The site on this target, a Gp138 N-terminal domain-containing phage protein from Pseudomonadota, posed a problem of mixed chemistry. Its strands and loops presented methionine, leucine and tyrosine side chains alongside both acidic and basic ones. A binder had to cover the greasy surfaces while offering the charged groups some substitute for the water it displaced. All structures and binding effects described here were computed rather than measured, and they may be mistaken.

Target sequence: MTLRGVEITIAANEARLQGLRDLLLDVGSGTACVRFFADAERPAFGEASALPMLVELPLAKPCGEIVAGRLRLLARDAAGAMILESGIATWGRIVSAAGALVMDVDVSAEGGDGQIQIPDSTQLYAGGYLTLAPTSYIE

Starting nanobody: QVQLQESGGGLVQAGGSLRLSCVASGRDFRITDAVWFRQAPGKERKFVAAILNGRIFYAESVKGRFTISRDNAKNTVHLQMNSLKPEDTAVYYCHSRDFDTAEDYWGKGTQVTVSS

Predicted structure:
């Protein structure tokens, strides 16, 4: 079975993205975060990675802008987040400001197919810093 | 200006304990996020423990044996290391970043040697 895309009005699309941002991701005293992992295949939704987390990237609050029908995610710190473990980032887990799981996404280099994109390469090195490409969108 | 200084390293028998400290000095820089790394000779630097965005993380090899903590009043981060093993032998470095200025601070390291 192939899933079909959702066809909705512009207003409905903006409302659902506003709800995702304001009522789910940004709810809590902290910030939403993206946790990056190196598993060759992403685990089933909600299941733990078999590998250590590579880096946790805090998002801004609000965590993103709604632009052209997409939620563009914004990092809290322009300088990025310190990478804890070396590895090739393949997927990410987005948790709310309260620490609750909201979504799992694919990660690619900028210009690839991931919802979260990394400017130069998905190869990360411990002690370095991860930044978020401006093409990191939730649709 | 801002300097991080590690202390508390030394020689200890396997099964023993050490407590490392990382103190920030200089102008008013408050440690909020901190990471401990370690590096054995000829090996790549490895993550040990971190306080990031209010959360604590440990490398799998030290979980249950090491405890990271922060003393905000003394602008100090500690790494309590229990049940030490020879494979814990390394130079231990603390790192912190000023998120406003994007400046990275590293200490010079403190040697931990665990004998059999």
């Amino acid at each position: 079975m192939t899933l079909r895309g959702v066809e909705i009005t512009i207003a409905a699309n903006e409302a659902r993205l506003q709800g995702l941002r304001d009522l789910l991701l940004d709810v809590g005293s902290g910030t939403a975060c993206v946790r990056f992992f190196a598993d060759a295949e992403r685990p089933a939704f909600g299941e733990a990675s078999a590998l250590p987390m590579l880096v946790e990237l805090p998002l801004a609050k609000p965590c993103g802008e709604i632009v052209a029908g997409r939620l563009r995610l914004l990092a809290r710190d322009a300088a990025g987040a310190m990478i804890l473990e070396s590895g090739i980032a393949t997927w990410g887990r987005i948790v709310s400001a309260a620490g609750a799981l909201v979504m799992d996404v694919d990660v690619s280099a900028e210009g690839g197919d991931g919802q979260i994109q990394i400017p130069d390469s998905t190869q990360l090195y411990a002690g370095g810093y991860l930044t978020l490409a401006p093409t990191s969108y939730i649709e | 200006q801002v300097q991080l200084q590690e202390s508390g390293g030394g020689l200890v028998q396997a099964g023993g304990s050490l407590r490392l400290s990382c103190v920030a000095s200089g102008r008013d820089f408050r440690i909020t996020d901190a990471v401990w790394f370690r590096q054995a000779p000829g090996k790549e630097r490895k993550f040990v423990a971190a306080i990031l965005n209010g959360r604590i993380f440990y490398a799998e090899s030290v979980k249950g044996r090491f405890t990271i903590s922060r003393d905000n009043a003394k602008n100090t981060v500690h790494l309590q290391m229990n049940s030490l093993k020879p494979e814990d032998t390394a130079v231990y470095y603390c790192h912190s970043r000023d998120f406003d200025t994007a400046e990275d601070y590293w200490g010079k390291g403190t040697q931990v040697t665990v004998s059999s």

Numbering runs sequentially along each chain and follows no antibody scheme. In the starting model, the nanobody's Val35, Phe37 and His95 gathered around target Met82, while its Phe47, Leu52 and Phe57 met target Leu84. CDR2 also reached target Glu56 and Arg76, and CDR3 lay against target Asp77, Ala79 and Tyr129. Each mutant was made from, and compared with, the parent sequence, meaning the best design up to that point.

## Mutant 1: F57Y

Binder Phe57, in CDR2, rested against target Met53 and Leu84. Swapping it for tyrosine left the modelled interface essentially unchanged, and the parent sequence was kept. The new ring still touched target Met53 and now met target Glu56, with which it formed a hydrogen bond, but it no longer reached Leu84. The polar contact may simply have offset the lost hydrophobic one.

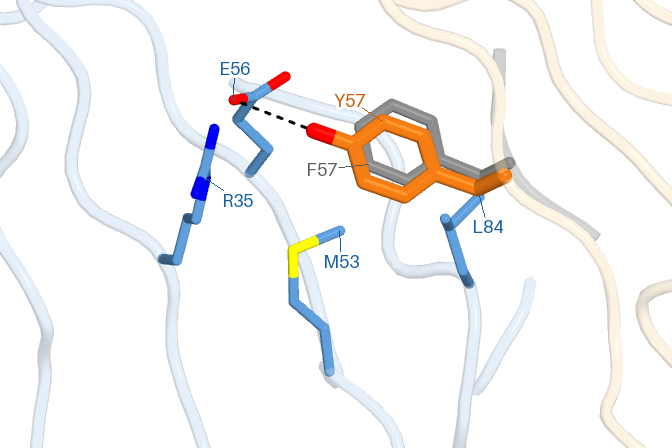
F57Y beside target Arg35, Met53, Glu56 and Leu84, with the old side chain gray, the new one orange and target residues blue. In every panel, a dashed line is a polar contact in that particular model; the text goes by what most predictions agree on, which may be fewer bonds.

## Mutant 2: R55E, H95Y, R97P

Binder Arg55, in CDR2, formed a salt bridge with target Glu56 while sitting near the like-charged target Arg35. In CDR3, His95 touched target Met82 and Tyr129, and Arg97 contacted target Ala79 and Tyr129, with a hydrogen bond to the Ala79 backbone.

The three swaps brought a large predicted loss and were dropped. The mutant could not be placed reliably on the target, so its contacts were unknown. Glutamate might have repelled target Glu56, tyrosine might have crowded the histidine's space, and proline lacked arginine's hydrogen-bond donors, but these effects could not be separated.

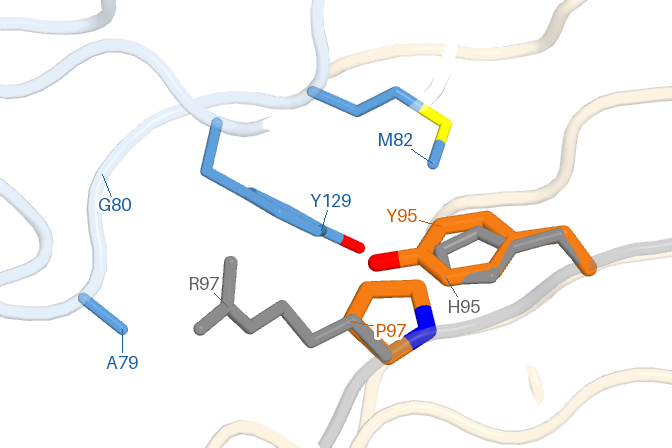
H95Y and R97P, laid onto the parent's pose, near target Ala79, Gly80, Met82 and Tyr129.

## Mutant 3: R30I, D104G

Binder Arg30, in CDR1, had no lasting contact with the target. Asp104, in CDR3, leaned against target Tyr129 and hydrogen-bonded to it. With both swapped, the modelled interface improved greatly, and this mutant became the parent sequence.

Ile30 also stayed clear of the target, and Gly104 only grazed Tyr129. Binder Arg97 gave up target Ala79 for a salt bridge with target Asp77 and a hydrogen bond to the backbone of target Gly80, while binder Phe57 slipped off target Leu84. Removing the aspartate may have freed Arg97 or let CDR3 settle differently. Neither swap was tested alone, however, so an indirect contribution from Ile30 remained possible.

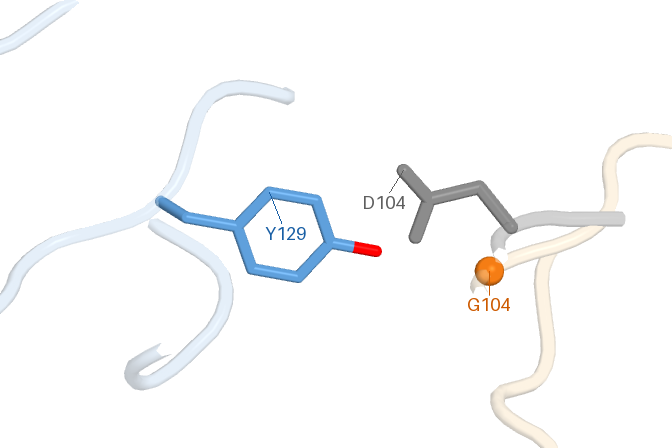
D104G next to target Tyr129.

## Mutant 4: R97Y, A102M

Both swaps fell in CDR3, where Arg97 engaged target Asp77, Gly80 and Tyr129, and Ala102 brushed target Ala79. The modelled interface deteriorated sharply, and neither was retained. Binder Tyr97 lay against target Ala79 and Met102 against target Ala78. These small nonpolar contacts probably could not replace the arginine's salt bridge and backbone hydrogen bond, although the methionine's bulk may also have mattered.

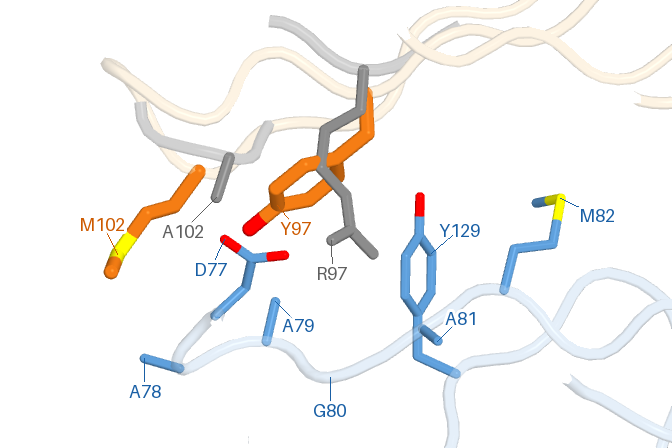
R97Y and A102M by the target stretch from Asp77 to Met82 and target Tyr129.

## Mutant 5: R55F, A59S

Binder Arg55 was still paired with target Glu56 and close to target Arg35, while Ala59, also in CDR2, made only glancing contact with target Glu85. A clear predicted loss followed, and the parent sequence stood.

Ser59 remained peripheral, and Phe55 lay against target Gly99. Binder Leu52, Asn53 and Phe57 picked up contacts with target Glu56, the Thr31 backbone and Arg35, respectively, but binder Val35 lost target Met82. Phenylalanine removed the repulsion from target Arg35 yet could not hydrogen-bond to either charged neighbour, a plausible cause of the loss.

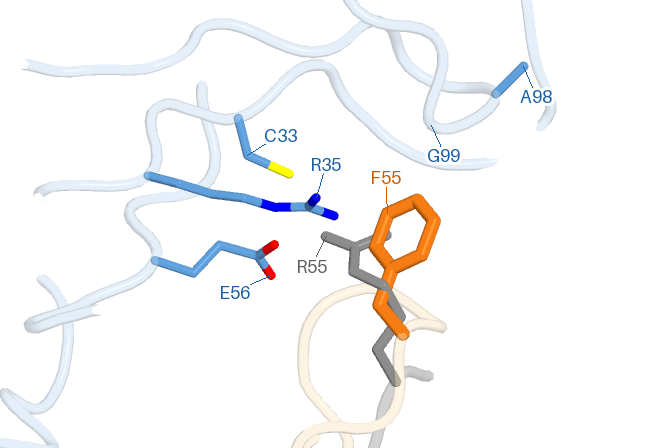
R55F among target Cys33, Arg35, Glu56, Ala98 and Gly99.

## Mutant 6: N53R, G104Y

Binder Asn53, in CDR2, hydrogen-bonded to target Arg76, and Gly104 lay just within reach of target Tyr129. This pair of swaps was discarded after a large predicted loss.

Binder Arg53 touched target Pro58 but placed its positive charge near target Arg76, turning a hydrogen bond into a likely repulsion. Tyr104 made contact with target Tyr129, while the binder's framework Trp106 lost target Met82. Either the charge or the added bulk in CDR3 could have been responsible.

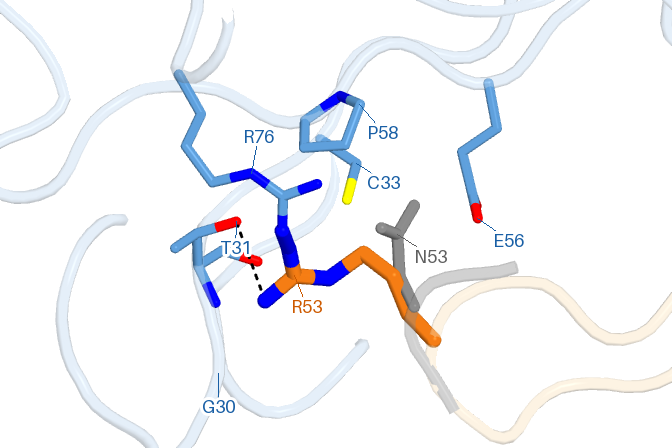
N53R near target Thr31, Glu56, Pro58 and Arg76.

## Mutant 7: A102G

Binder Ala102 only skimmed target Ala79. Removing its methyl group produced no appreciable predicted gain or loss, so the parent sequence stayed. Gly102 had the same marginal contact, suggesting that the methyl contributed little at this edge of the site.

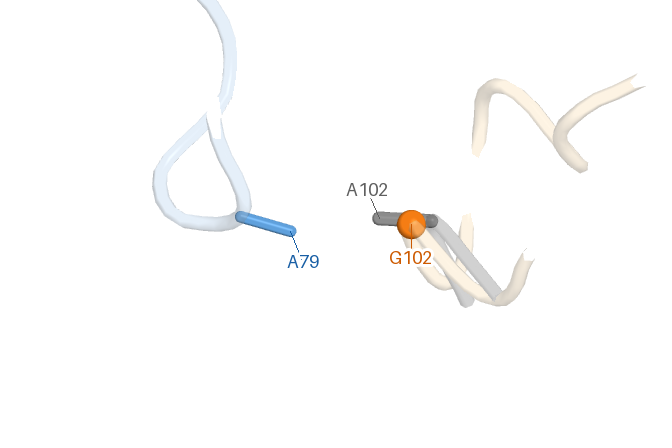
A102G beside target Ala79.

## Mutant 8: A50G, R55H, R97L

Binder Ala50, in CDR2, lightly touched target Leu84. Arg55 held its salt bridge to target Glu56 near target Arg35, and Arg97 engaged target Asp77, Gly80 and Tyr129. The modelled interface deteriorated severely, and the swaps were set aside.

No dependable binding arrangement emerged. Leucine could not have reproduced the polar bonds of Arg97, which made it a reasonable suspect, but the result did not establish what any one swap had done.

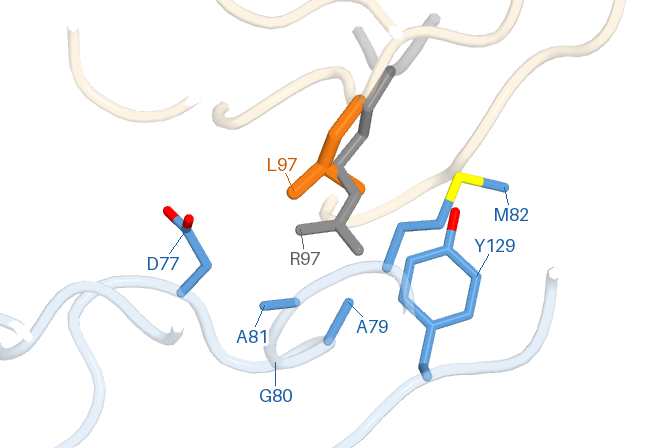
R97L near target Asp77, Ala79, Gly80, Met82 and Tyr129.

## Mutant 9: N53A

This swap alone shortened binder Asn53, the hydrogen-bond partner of target Arg76. It gave a clear predicted loss and was not adopted.

Ala53 touched target Pro58 but made no hydrogen bond. Farther away, binder Arg97 lost its salt bridge to target Asp77 and returned to target Ala79, while binder Asp33 came near the like-charged Asp77. The asparagine's amide therefore seemed useful, both as a polar partner and perhaps in setting how the nanobody sat.

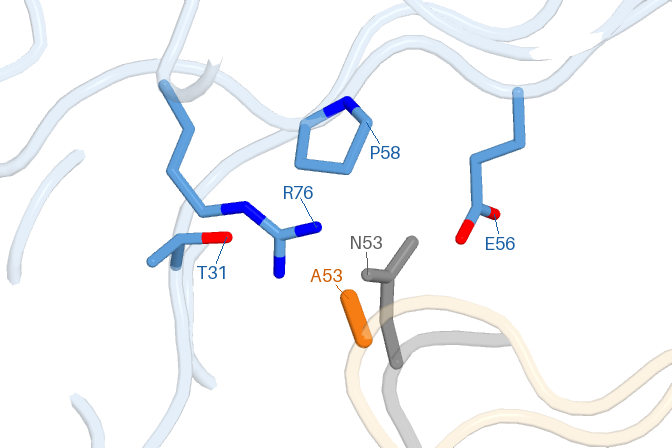
N53A among target Thr31, Glu56, Pro58 and Arg76.

## Mutant 10: L52Y, F57V

In CDR2, Leu52 covered target Leu84 and Phe57 rested on target Met53. Enlarging the first and shrinking the second caused a large predicted loss, leaving the parent sequence in place.

Binder Tyr52 left Leu84 to lie along target Glu56 and hydrogen-bond to its backbone, while Val57 scarcely reached Met53. Giving up both hydrophobic contacts at once probably cost more than the new bond returned.

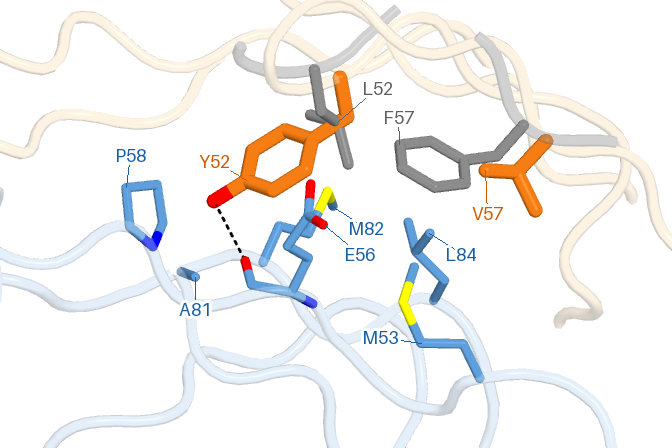
L52Y and F57V near target Met53, Glu56, Pro58 and Leu84.

## Mutant 11: L52D, N53G

These adjacent swaps replaced binder Leu52, which touched target Leu84, and Asn53, which bonded to target Arg76. The modelled interface deteriorated drastically, and both were rejected.

The mutant's position on the target was too uncertain to read contacts from. Aspartate would have brought negative charge near target Leu84 and Glu56, and glycine would have removed the amide and loosened the loop. Either could account for the result.

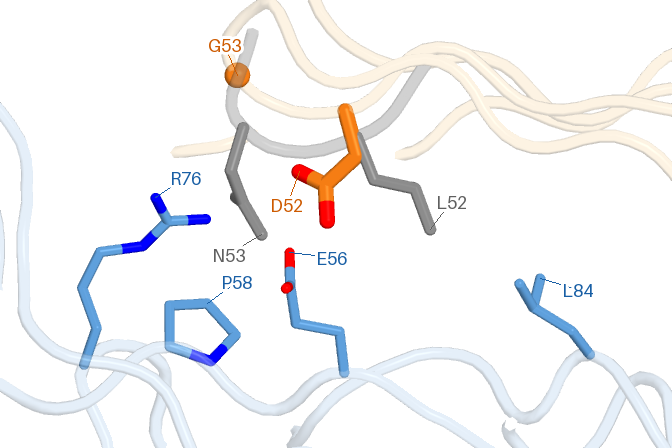
L52D and N53G, laid onto the parent's pose, near target Glu56, Pro58, Arg76 and Leu84.

## Mutant 12: F57Y

The swap from the first mutant was repeated on a parent sequence carrying Ile30 and Gly104, in which binder Phe57 touched only target Met53. The modelled interface clearly improved, and Tyr57 was carried forward.

The tyrosine kept Met53 and again contacted and hydrogen-bonded to target Glu56, though binder Val35 lost target Met82. Because Phe57 had already left target Leu84 in this background, the hydroxyl's bond may have come without the earlier sacrifice. The value of a swap thus appeared to depend on the rest of the sequence.

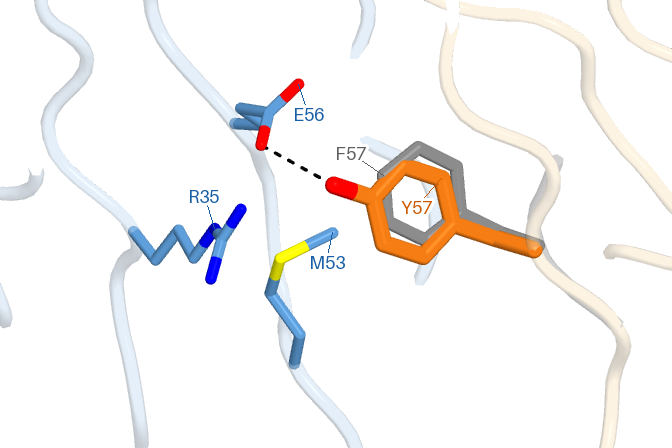
F57Y beside target Arg35, Met53 and Glu56.

## Mutant 13: L52V, R55H, A102G

Binder Leu52 lay against target Leu84, Arg55 paired with target Glu56 near target Arg35, and Ala102 brushed target Ala79. Together the swaps yielded a clear predicted gain, and all three entered the parent sequence.

Val52 met target Glu56 and Pro58, while binder Ala50 took up contact with target Leu84 and binder Val35 regained target Met82. His55 lay against target Glu56 and hydrogen-bonded to both it and target Arg35. Gly102 remained marginal, and binder Asp33 came close to the like-charged target Asp77.

A neutral histidine can both donate and accept hydrogen bonds, so it plausibly served the two opposite charges without arginine's repulsion. The smaller valine may have allowed a closer fit, although neither swap was isolated. Histidine's presence here also suggested that the loss in mutant 8 owed more to its companions.

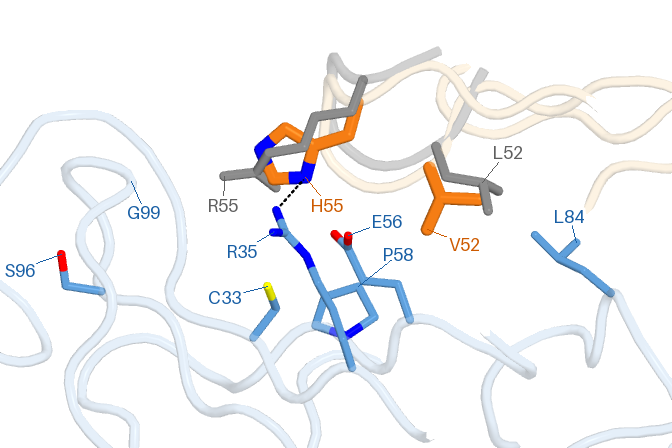
L52V and R55H near target Arg35, Glu56, Pro58 and Leu84.

## Mutant 14: Y57E, G102K

Binder Tyr57 now hydrogen-bonded to target Arg35 and Glu56 and lay against target Met53, Glu56 and Leu84. Gly102 only grazed target Ala79. The predicted loss from these swaps was large, and the parent sequence was kept.

Glu57 retained only Met53, and binder Asn53 lost its hydrogen bond to target Glu56 while gaining one to target Thr31. Lys102 formed a salt bridge with target Asp77. That peripheral pairing apparently could not compensate for losing the tyrosine and bringing an acid near Glu56, though the lysine may have had costs of its own.

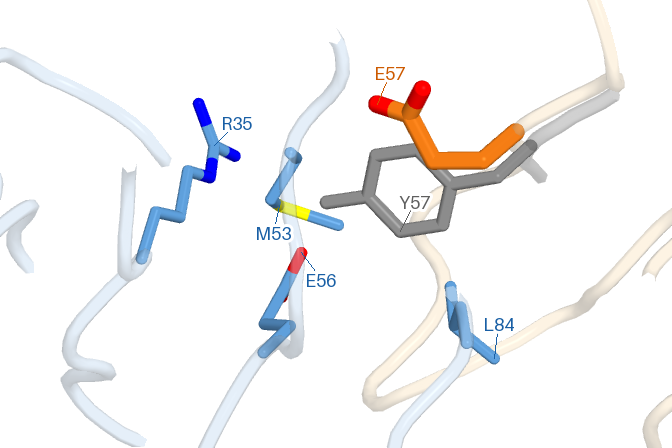
Y57E beside target Arg35, Met53, Glu56 and Leu84.

## Mutant 15: N53F, Y57R

In this parent sequence, binder Asn53 touched target Pro58 and hydrogen-bonded to target Glu56 and the Thr31 backbone. Tyr57 spanned target Arg35, Met53, Glu56 and Leu84. Swapping both made the modelled interface deteriorate steeply, and neither change was kept.

The prediction offered no trustworthy placement of the nanobody. Phenylalanine lacked the asparagine's hydrogen-bonding groups, and arginine would have put positive charge near target Arg35, so both were plausible liabilities.

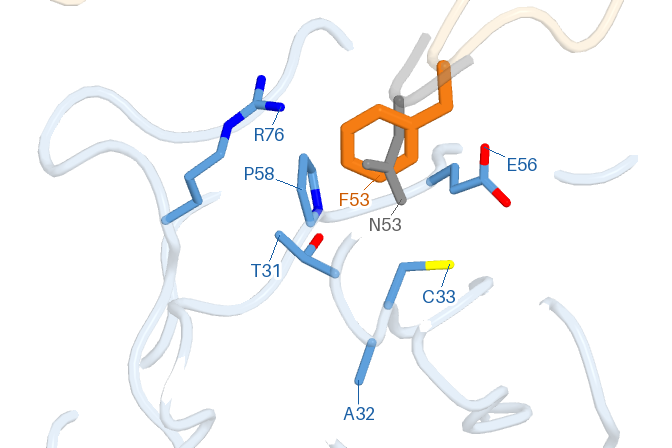
N53F among target Thr31, Ala32, Cys33, Glu56, Pro58 and Arg76.

## The final design and its site

Mutant 13 was the best design overall, carrying R30I, L52V, R55H, F57Y, A102G and D104G. Its interface was modelled with confidence and represented a large predicted gain over the start.

Final nanobody: QVQLQESGGGLVQAGGSLRLSCVASGRDFIITDAVWFRQAPGKERKFVAAIVNGHIYYAESVKGRFTISRDNAKNTVHLQMNSLKPEDTAVYYCHSRDFDTGEGYWGKGTQVTVSS

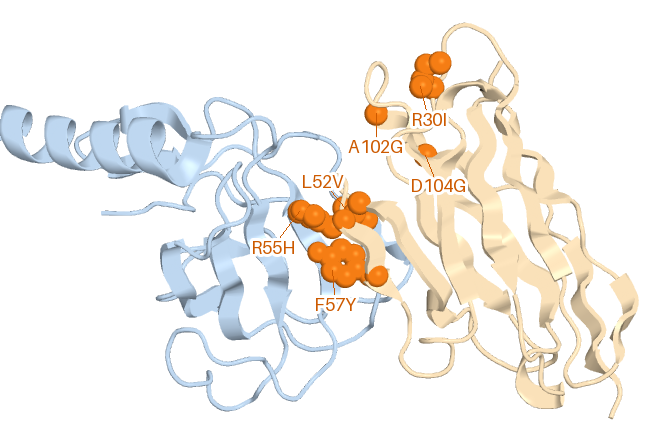
The final complex, with the target pale blue, the binder pale orange and the side chains that differ from the start as orange spheres.

In the final model, binder Val35, Phe37, His95 and Trp106 surrounded target Met82, while Val35, Phe47, Ala50 and Tyr57 covered target Leu84. Binder Phe99 lay against target Arg76 and Asp77, and Asp33 formed a salt bridge with Arg76 despite its proximity to Asp77. Most of these positions were never varied, so their importance was inferred from contacts alone.

Around target Arg35 and Glu56, the predictions favored neutral hydrogen-bonding side chains: asparagine at binder position 53, histidine at 55 and tyrosine at 57, with a compact hydrophobic residue at 52. In CDR3 they favored Arg97, which ended up bonded to the backbone of target Ala79 and Gly80 and resting against target Tyr129, together with small residues at 102 and 104.

The predictions disfavored removing the amide at binder position 53. With less certainty, since the swaps came in combinations, they also disfavored replacing Arg97, losing the aromatic ring at 57, adding bulk at 52, 102 or 104, and placing new charges in CDR2 beside like charges on the target.